# Mutating a minibinder against a Catenuloplanes DUF302 protein

The target is a DUF302 domain-containing protein from Catenuloplanes, and the binder is a helical miniprotein of 77 residues. All structures and effects described here come from computation, not experiment.

Target sequence: MSATARHLAFALQALGETTNDVAEFLTAGGWTGLRSDGRACPIAIYLSSVVPNISDVYVTPYELVVVTADGEEIDTVLPVGPSDFVSAFDDGAYDDLAAVITDEFGEVTDDLER

Starting design: SRRRYFERLYDENLEEIRYYFEQVKPRPFYVFRTLFWYLLRKGNYDDLEELIRIVESGNLEALEAFLERIIEKAEAQ

Predicted structure:
Amino acid sequence: MSATARHLAFALQALGETTNDVAEFLTAGGWTGLRSDGRACPIAIYLSSVVPNISDVYVTPYELVVVTADGEEIDTVLPVGPSDFVSAFDDGAYDDLAAVITDEFGEVTDDLER
Amino acid sequence: SRRRYFERLYDENLEEIRYYFEQVKPRPFYVFRTLFWYLLRKGNYDDLEELIRIVESGNLEALEAFLERIIEKAEAQ
């Protein structure tokens, strides 16, 4: 197992085993993201922040794809807790984890639609 | 409780910790946040005290070595 794969597995385990545990972890750590965006959801932002050498990440409820700077592709199944979180978040749950998108003038543009 | 003690410690020191790690690279700060909440959730307070000592030292090599040890422990479970 590559070093990246070991770090990825740990980072996924650290999220927790239930939807709420995952949300609490992300909230406590301050990782926010966009709904229905596999490259910008809170879990994708978190993994990109903590796992070394990631060049690309894509997260759905059922699949996690990570590409490393070396070109290694890791394609795996998302654990139940994180998977349930992604589904719930994309359905509108956990508003405090949704990133606020502002234009260059500071006006809020909500991206809560799926 | 020991959980509440560590939660308060985190909240009181987070910005100082962010300042020191951001002078070098952003990843160490995120590694610290991940390890802190992981260990707190597990109730592994001895490792949490060690994490705090490493962060107070500012030693990034020690932080990476500690992360490797925690990963090894997690793999053994």

The binder sits on the target through helices 2 and 4. Its Leu35, Tyr38, Leu67, Ile70, Ile71 and Ala74 surround target Phe10, while its Thr34 and Trp37 lie against target Phe25. Along helix 2, Arg27, Arg33 and Arg41 hydrogen-bond to the target's backbone, and Tyr30 rests on target Trp31 and Ser49. From helix 4, Glu68 and Glu75 form salt bridges with target Arg6.

Each candidate is built from the working design, the best so far, and compared with it. Mutations are always in the binder.

## Methionine in place of Ile71

Introduced into this binder, methionine in place of Ile71 is predicted to be neutral for binding. Both side chains reach from helix 4 to target His7 and Phe10, so a flexible hydrophobic chain seems to serve as well as a branched one. Ile71 stays.

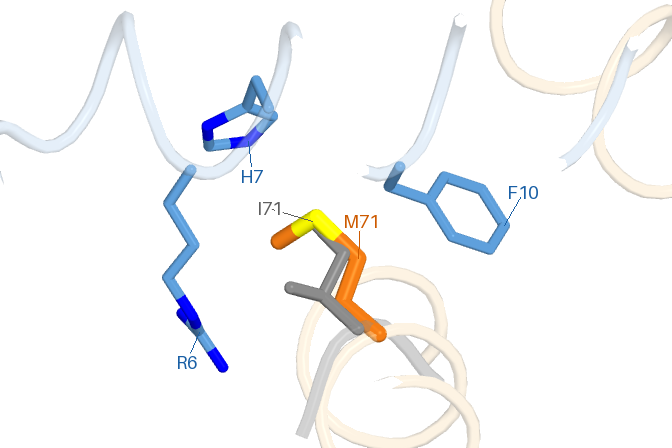
Methionine (orange) in place of Ile71 (gray), with target Arg6, His7 and Phe10 (blue). The close-ups each come from a single predicted structure, whose polar contacts are dashed; a bond that most other predictions lack is treated as absent in the text.

## Lysine in place of Arg41

For lysine in place of Arg41, the prediction is weakened binding. Arginine hydrogen-bonds to the backbone of target Leu15 and Asp21, whereas lysine only grazes that aspartate. Both are positive, so the loss probably reflects arginine's forked guanidinium group, which can bridge separate acceptors. Arg41 stays.

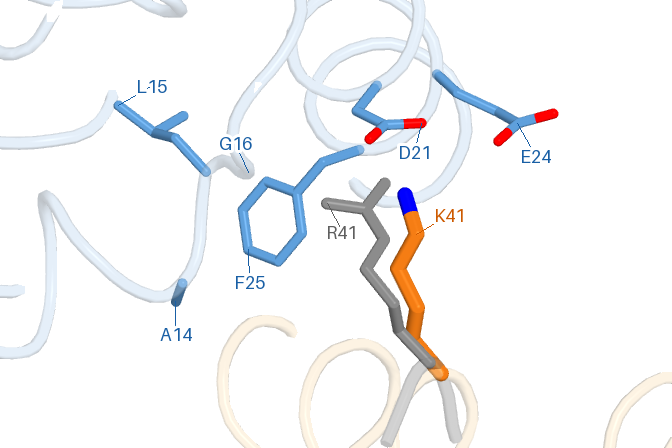
Lysine in place of Arg41, near target Leu15, Asp21 and Glu24.

## Phenylalanine in place of Thr34 and Trp37, tryptophan in place of Ile71

Phenylalanine in place of both Thr34 and Trp37, with tryptophan in place of Ile71, makes predicted binding much weaker. Phe34 adds target Phe10, Ala14 and Val50 to threonine's partners, Phe37 adds target Gly29, and Trp71 adds target Pro52. However, binder Leu35 and Leu67 lose their hold on target Phe10. The new rings may crowd out existing packing, though no single mutation can be blamed. None is kept.

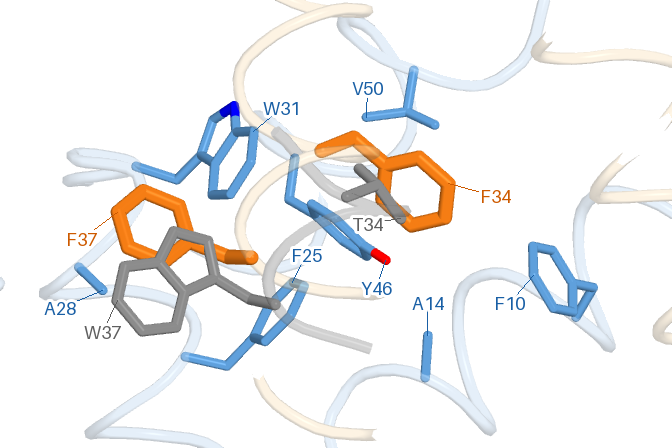
Phenylalanine in place of Thr34 and Trp37, with target Phe10, Phe25, Ala28 and Tyr46.

## Phenylalanine in place of Leu35, leucine in place of Tyr38, lysine in place of Ile71

Introduced together, Phe35, Leu38 and Lys71 are a large setback for predicted binding. The candidate cannot be placed reliably on the target, so its contacts are unknown. All three original residues touch target Phe10, and reshaping that hydrophobic cluster while adding a charge plausibly disrupts it. The candidate is dropped.

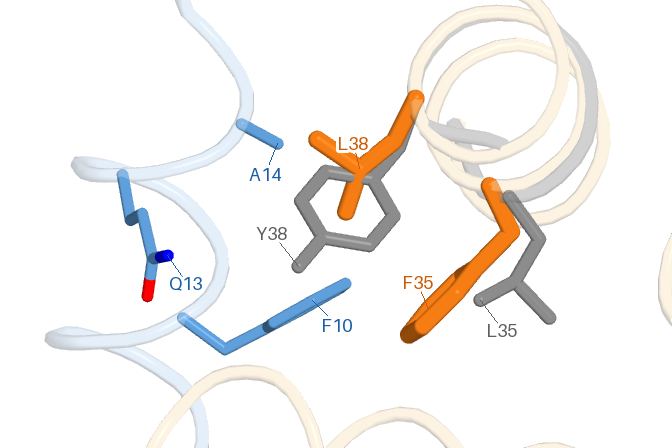
Leucine in place of Tyr38 and phenylalanine in place of Leu35, laid onto the earlier pose beside target Phe10, Gln13 and Ala14.

## Valine in place of Leu67

With valine in place of Leu67, computed binding is weakened relative to the working design. Leucine lies against target His7 and Phe10, but valine merely brushes the histidine. One carbon shorter, it apparently cannot span the gap from helix 4. Leucine is retained.

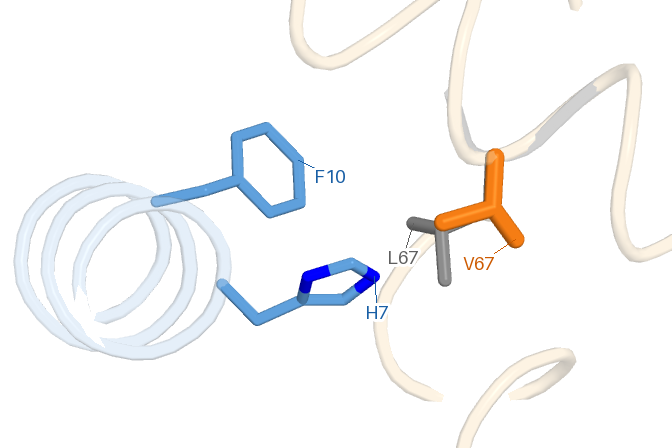
Valine in place of Leu67, with target His7 and Phe10.

## Methionine in place of Arg27, tyrosine in place of Arg33, glutamate in place of Ile71

Together, Met27, Tyr33 and Glu71 make modelled binding weaker. Met27 gives up arginine's hold on target Val50 and Pro52. Tyr33 keeps the bond to target Gly29 and adds one to the backbone of target Phe25. Glu71 hydrogen-bonds to target His7 but puts a charge beside target Phe10, and binder Glu68 loses its salt bridge. The losses seem to outweigh the gains, and all three mutations are discarded.

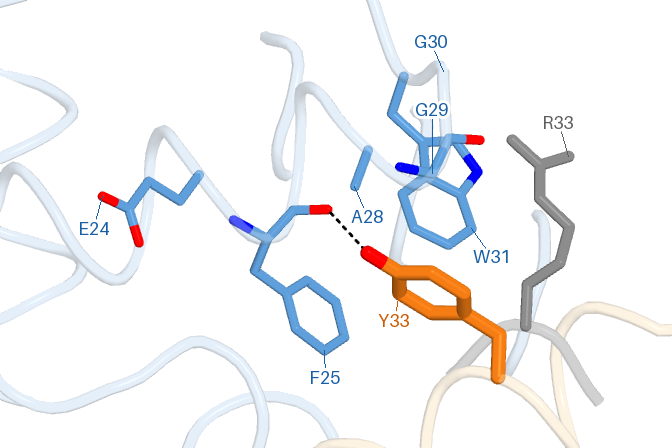
Tyrosine in place of Arg33, near target Phe25, Ala28, Gly29 and Trp31.

## Asparagine in place of Tyr30

Introduced into helix 2, asparagine in place of Tyr30 is a predicted improvement for binding. Tyrosine simply leans on target Trp31 and Ser49, whereas the small amide hydrogen-bonds to that serine's backbone. Binder Arg33 now touches target Trp31, and binder Trp37 bonds to the backbone of target Ala28, suggesting that the helix settles more snugly. Asn30 joins the working design.

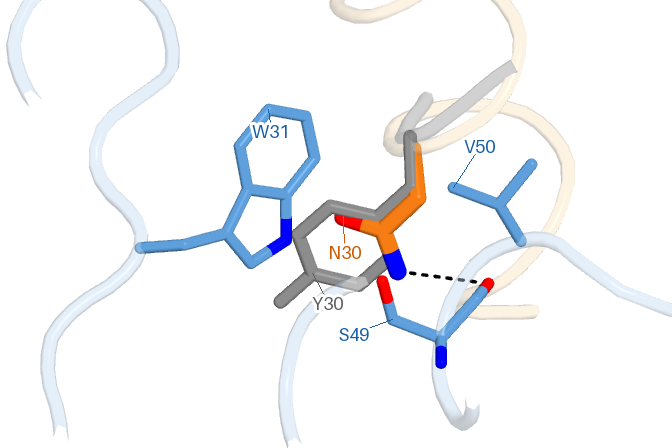
Asparagine in place of Tyr30, with target Trp31, Ser49 and Val50.

## Phenylalanine in place of Leu67

For phenylalanine in place of Leu67, the prediction is essentially unchanged binding. The ring keeps target His7 and Phe10 and also reaches target Val50, but binder Thr34 loses contact with target Phe25. Gain and loss may cancel, and the working design stands.

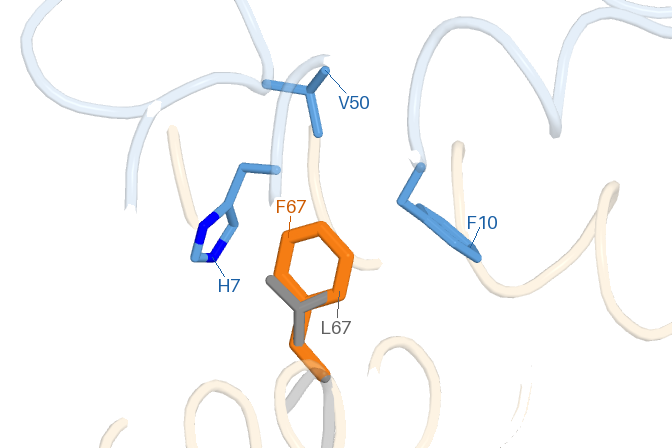
Phenylalanine in place of Leu67, with target His7, Phe10 and Val50.

## Tyrosine in place of Glu68

Tyrosine in place of Glu68 makes predicted binding weaker. Glutamate pairs with target Arg6 and hydrogen-bonds to target His7, while tyrosine only skims target Ala3 and His7. An uncharged ring cannot replace the salt bridge, and new contacts elsewhere apparently fail to compensate. Glu68 stays.

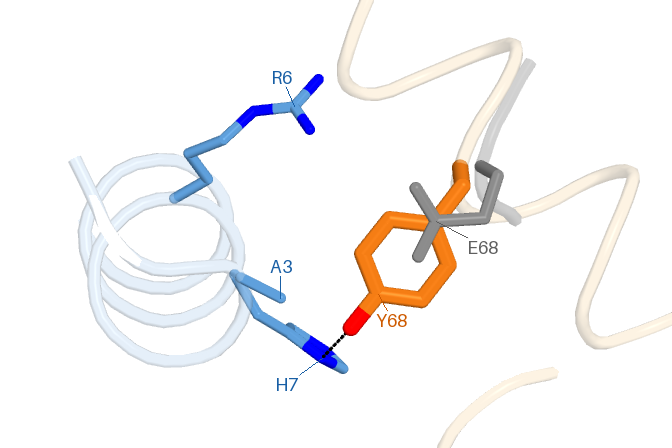
Tyrosine in place of Glu68, near target Ala3, Arg6 and His7.

## Phenylalanine in place of Glu22 and Leu67, lysine in place of Arg33

Introduced as a set, Phe22, Lys33 and Phe67 are an improvement for computed binding. Position 22, in a loop, has no lasting target contact before or after. Lys33 preserves arginine's contacts with target Gly29 and Trp31, and Phe67 again reaches target Val50.

Hydrogen bonds also rearrange. Binder Tyr10 gains one to the backbone of target Ala28, binder Asn30 switches from target Ser49 to target Trp31, and binder Trp37 and Arg41 lose bonds to target Ala28 and Ala14, respectively. Phe67 alone is neutral, so the gain presumably involves the other mutations or the combination. All three are carried forward.

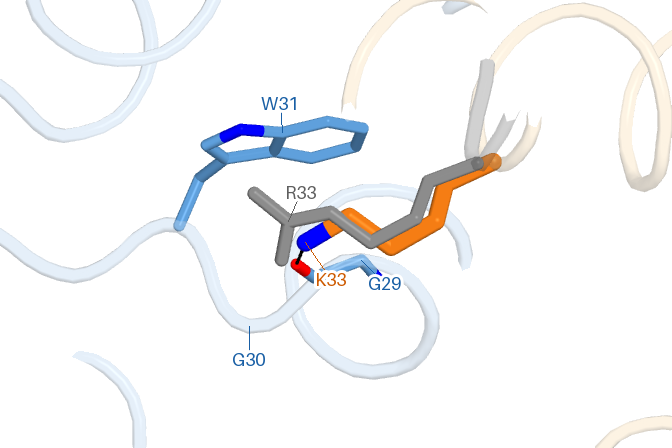
Lysine in place of Arg33, with target Gly29, Gly30 and Trp31.

## Glutamate in place of Arg18

With glutamate in place of Arg18, modelled binding is about unchanged. Neither side chain at this helix 1 position engages the target, which may be why reversing the charge matters little. Arg18 remains.

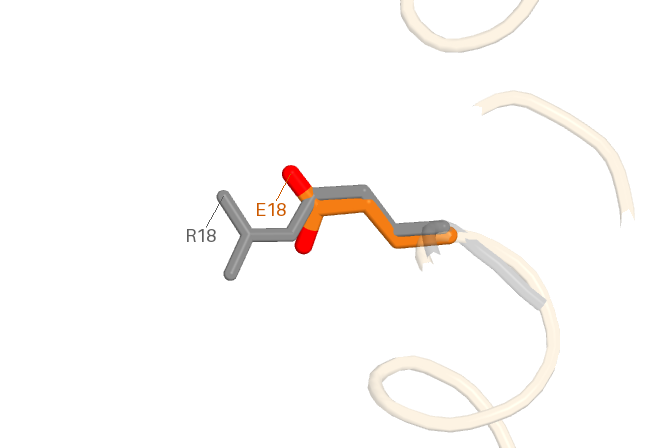
Glutamate in place of Arg18, with no target residue close enough to show.

## Threonine in place of Lys33

Threonine in place of Lys33 makes expected binding weaker. Threonine still touches target Trp31 but loses the backbone bond to target Gly29, probably for lack of reach. Binder Asn30 also loses its bond to target Trp31, and binder Arg41 loses a salt bridge that it makes with target Glu24 in the working design. Lys33 stays.

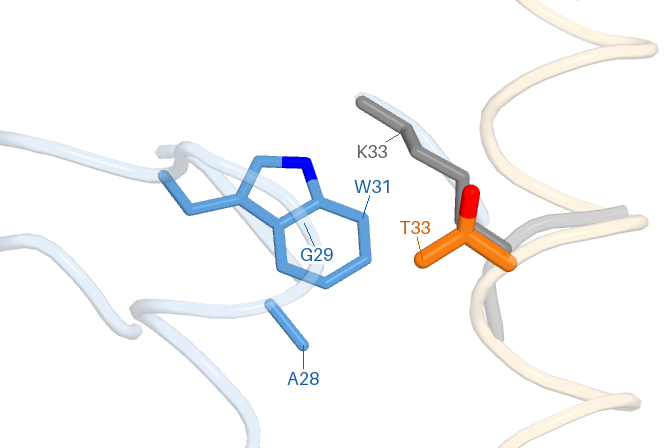
Threonine in place of Lys33, near target Ala28, Gly29 and Trp31.

## Alanine in place of Gln23, glutamate in place of Asn44

Introduced into the binder's loops, alanine in place of Gln23 and glutamate in place of Asn44 are neutral for predicted binding. Neither position holds on to the target before or after, consistent with the lack of effect. The pair is not adopted.

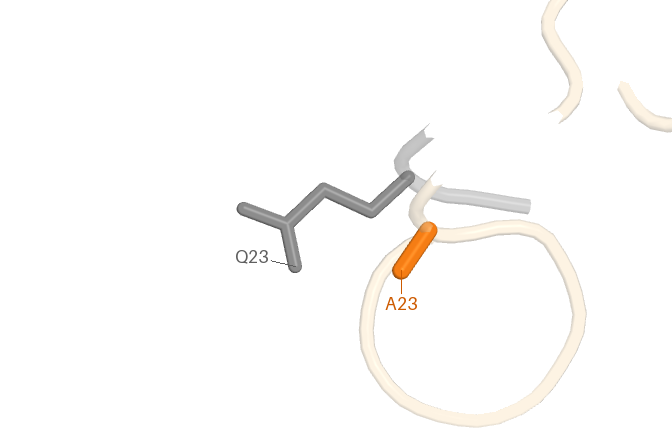
Alanine in place of Gln23, with no target residue nearby.

## Glutamate in place of Tyr20 and Val24

For glutamate in place of both Tyr20 and Val24, the prediction is improved binding. These positions, in helix 1 and the following loop, make no stable target contact in either form, so contacts do not explain the result. Altered overall charge or loop conformation might contribute. Both glutamates enter the working design.

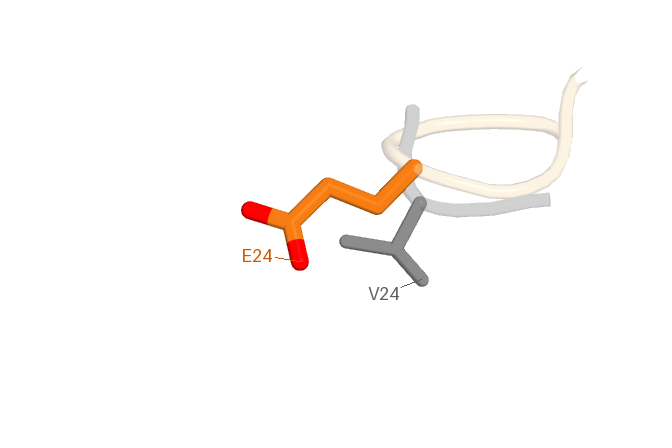
Glutamate in place of Val24, with no target residue in range.

## Tryptophan in place of Phe67

Tryptophan in place of Phe67 makes little difference to computed binding. The indole covers target His7, Phe10 and Val50, as phenylalanine does, and adds a hydrogen bond to the histidine. Once this patch is reached, extra size and bonding seem to add little. Phe67 stays.

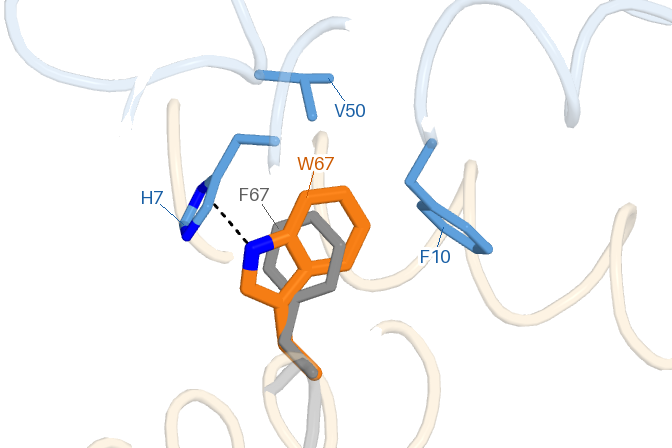
Tryptophan in place of Phe67, with target His7, Phe10 and Val50.

## Tyrosine in place of Arg27, aspartate in place of Lys33, phenylalanine in place of Tyr38

Introduced together, Tyr27, Asp33 and Phe38 are a large setback for modelled binding. Tyr27 rests on target Val50 and Pro52 without arginine's backbone bond. Asp33, unable to donate a side-chain hydrogen bond, loses target Gly29, while Phe38 retains tyrosine's contacts. Binder Tyr10 also releases target Ala28. The missing backbone bonds are a plausible cause, although the mutations' effects cannot be separated. None is kept.

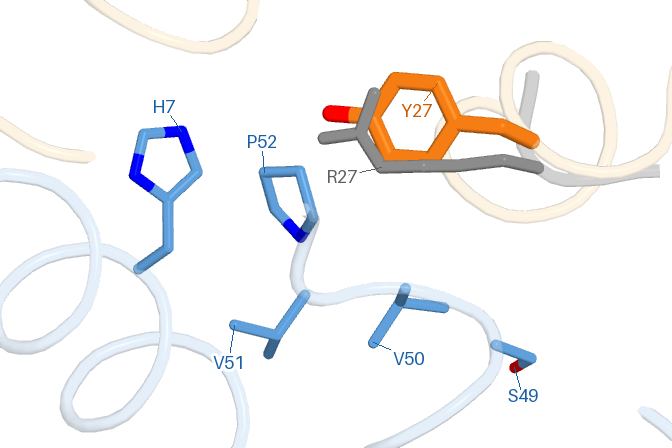
Tyrosine in place of Arg27, near target Ser49, Val50 and Pro52.

## Isoleucine in place of Thr34, leucine in place of Ala74

With isoleucine in place of Thr34 and leucine in place of Ala74, predicted binding is weakened. Both keep their old partners, with Ile34 adding target Phe10 and Val50, and Leu74 adding target Gln13. Yet binder Phe67 loses target Val50, and binder Asn30 shifts its bond back to target Ser49. As in the candidate with Phe34, added bulk may displace neighbors. The pair is dropped.

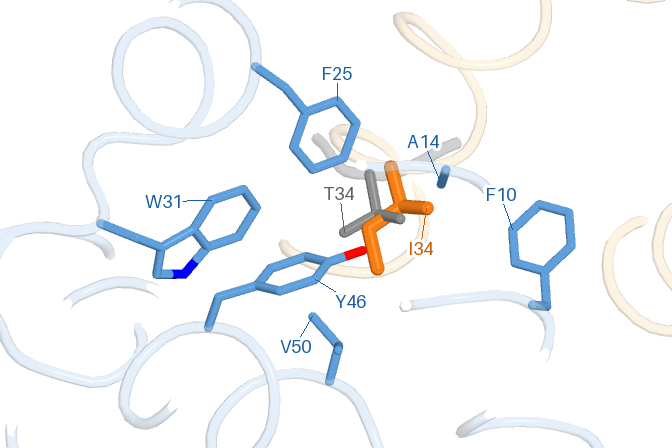
Isoleucine in place of Thr34, with target Phe10, Phe25, Tyr46 and Val50.

## Phenylalanine in place of Arg27, glutamate in place of Arg41

Phenylalanine in place of Arg27 and glutamate in place of Arg41 make computed binding weaker. Phe27 spreads over target Ser49 through Pro52 but forfeits the backbone bond. Glu41 loses arginine's backbone bonds and salt bridge, and sits near target Glu24, where the like charges probably repel. Either mutation could be responsible, and both arginines stay.

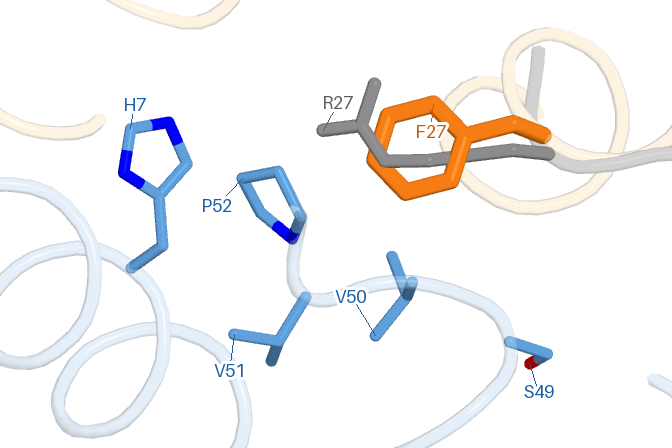
Phenylalanine in place of Arg27, near target Ser49, Val50, Val51 and Pro52.

## The final design and what the target wants

The best design carries Glu20, Phe22, Glu24, Asn30, Lys33 and Phe67, and is predicted to bind far better than the starting design.

Final sequence: SRRRYFERLYDENLEEIRYEFFQEKPRPFNVFKTLFWYLLRKGNYDDLEELIRIVESGNLEALEAFFERIIEKAEAQ

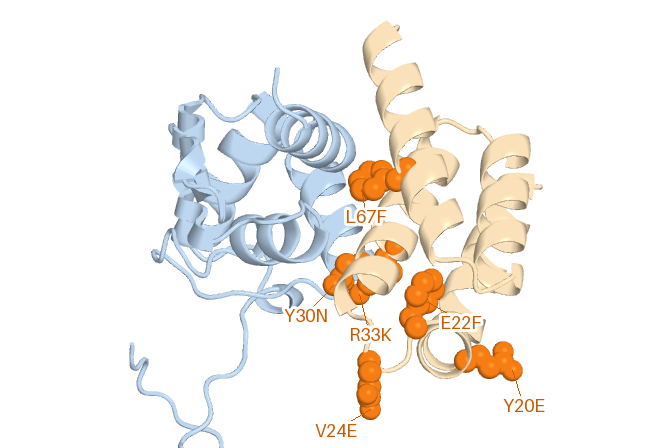
The final complex, with the target pale blue, the binder pale orange and side chains that differ from the start as orange spheres.

The predictions favor a hydrophobic enclosure for target Phe10, built from binder Leu35, Tyr38, Phe67, Ile70, Ile71 and Ala74, alongside binder Thr34 and Trp37 on target Phe25. Binder position 67 needs reach: leucine, phenylalanine and tryptophan serve, while valine falls short. Position 71 accepts isoleucine or methionine.

Around this core, they favor hydrogen-bond donors: binder Arg27, Lys33 and Arg41 reaching the target's backbone, and a compact asparagine at position 30. Lysine is no substitute at position 41. Opposite target Arg6, glutamate is favored at binder position 68, accompanied by the untested Glu75.

The predictions argue against shortening positions 33 or 67, and against combinations that enlarge Thr34, put charge at position 71 or trade backbone bonds for packing. Extra contacts alone do not ensure better predicted binding, and positions outside the interface can matter, as the binder's Glu20 and Glu24 together suggest.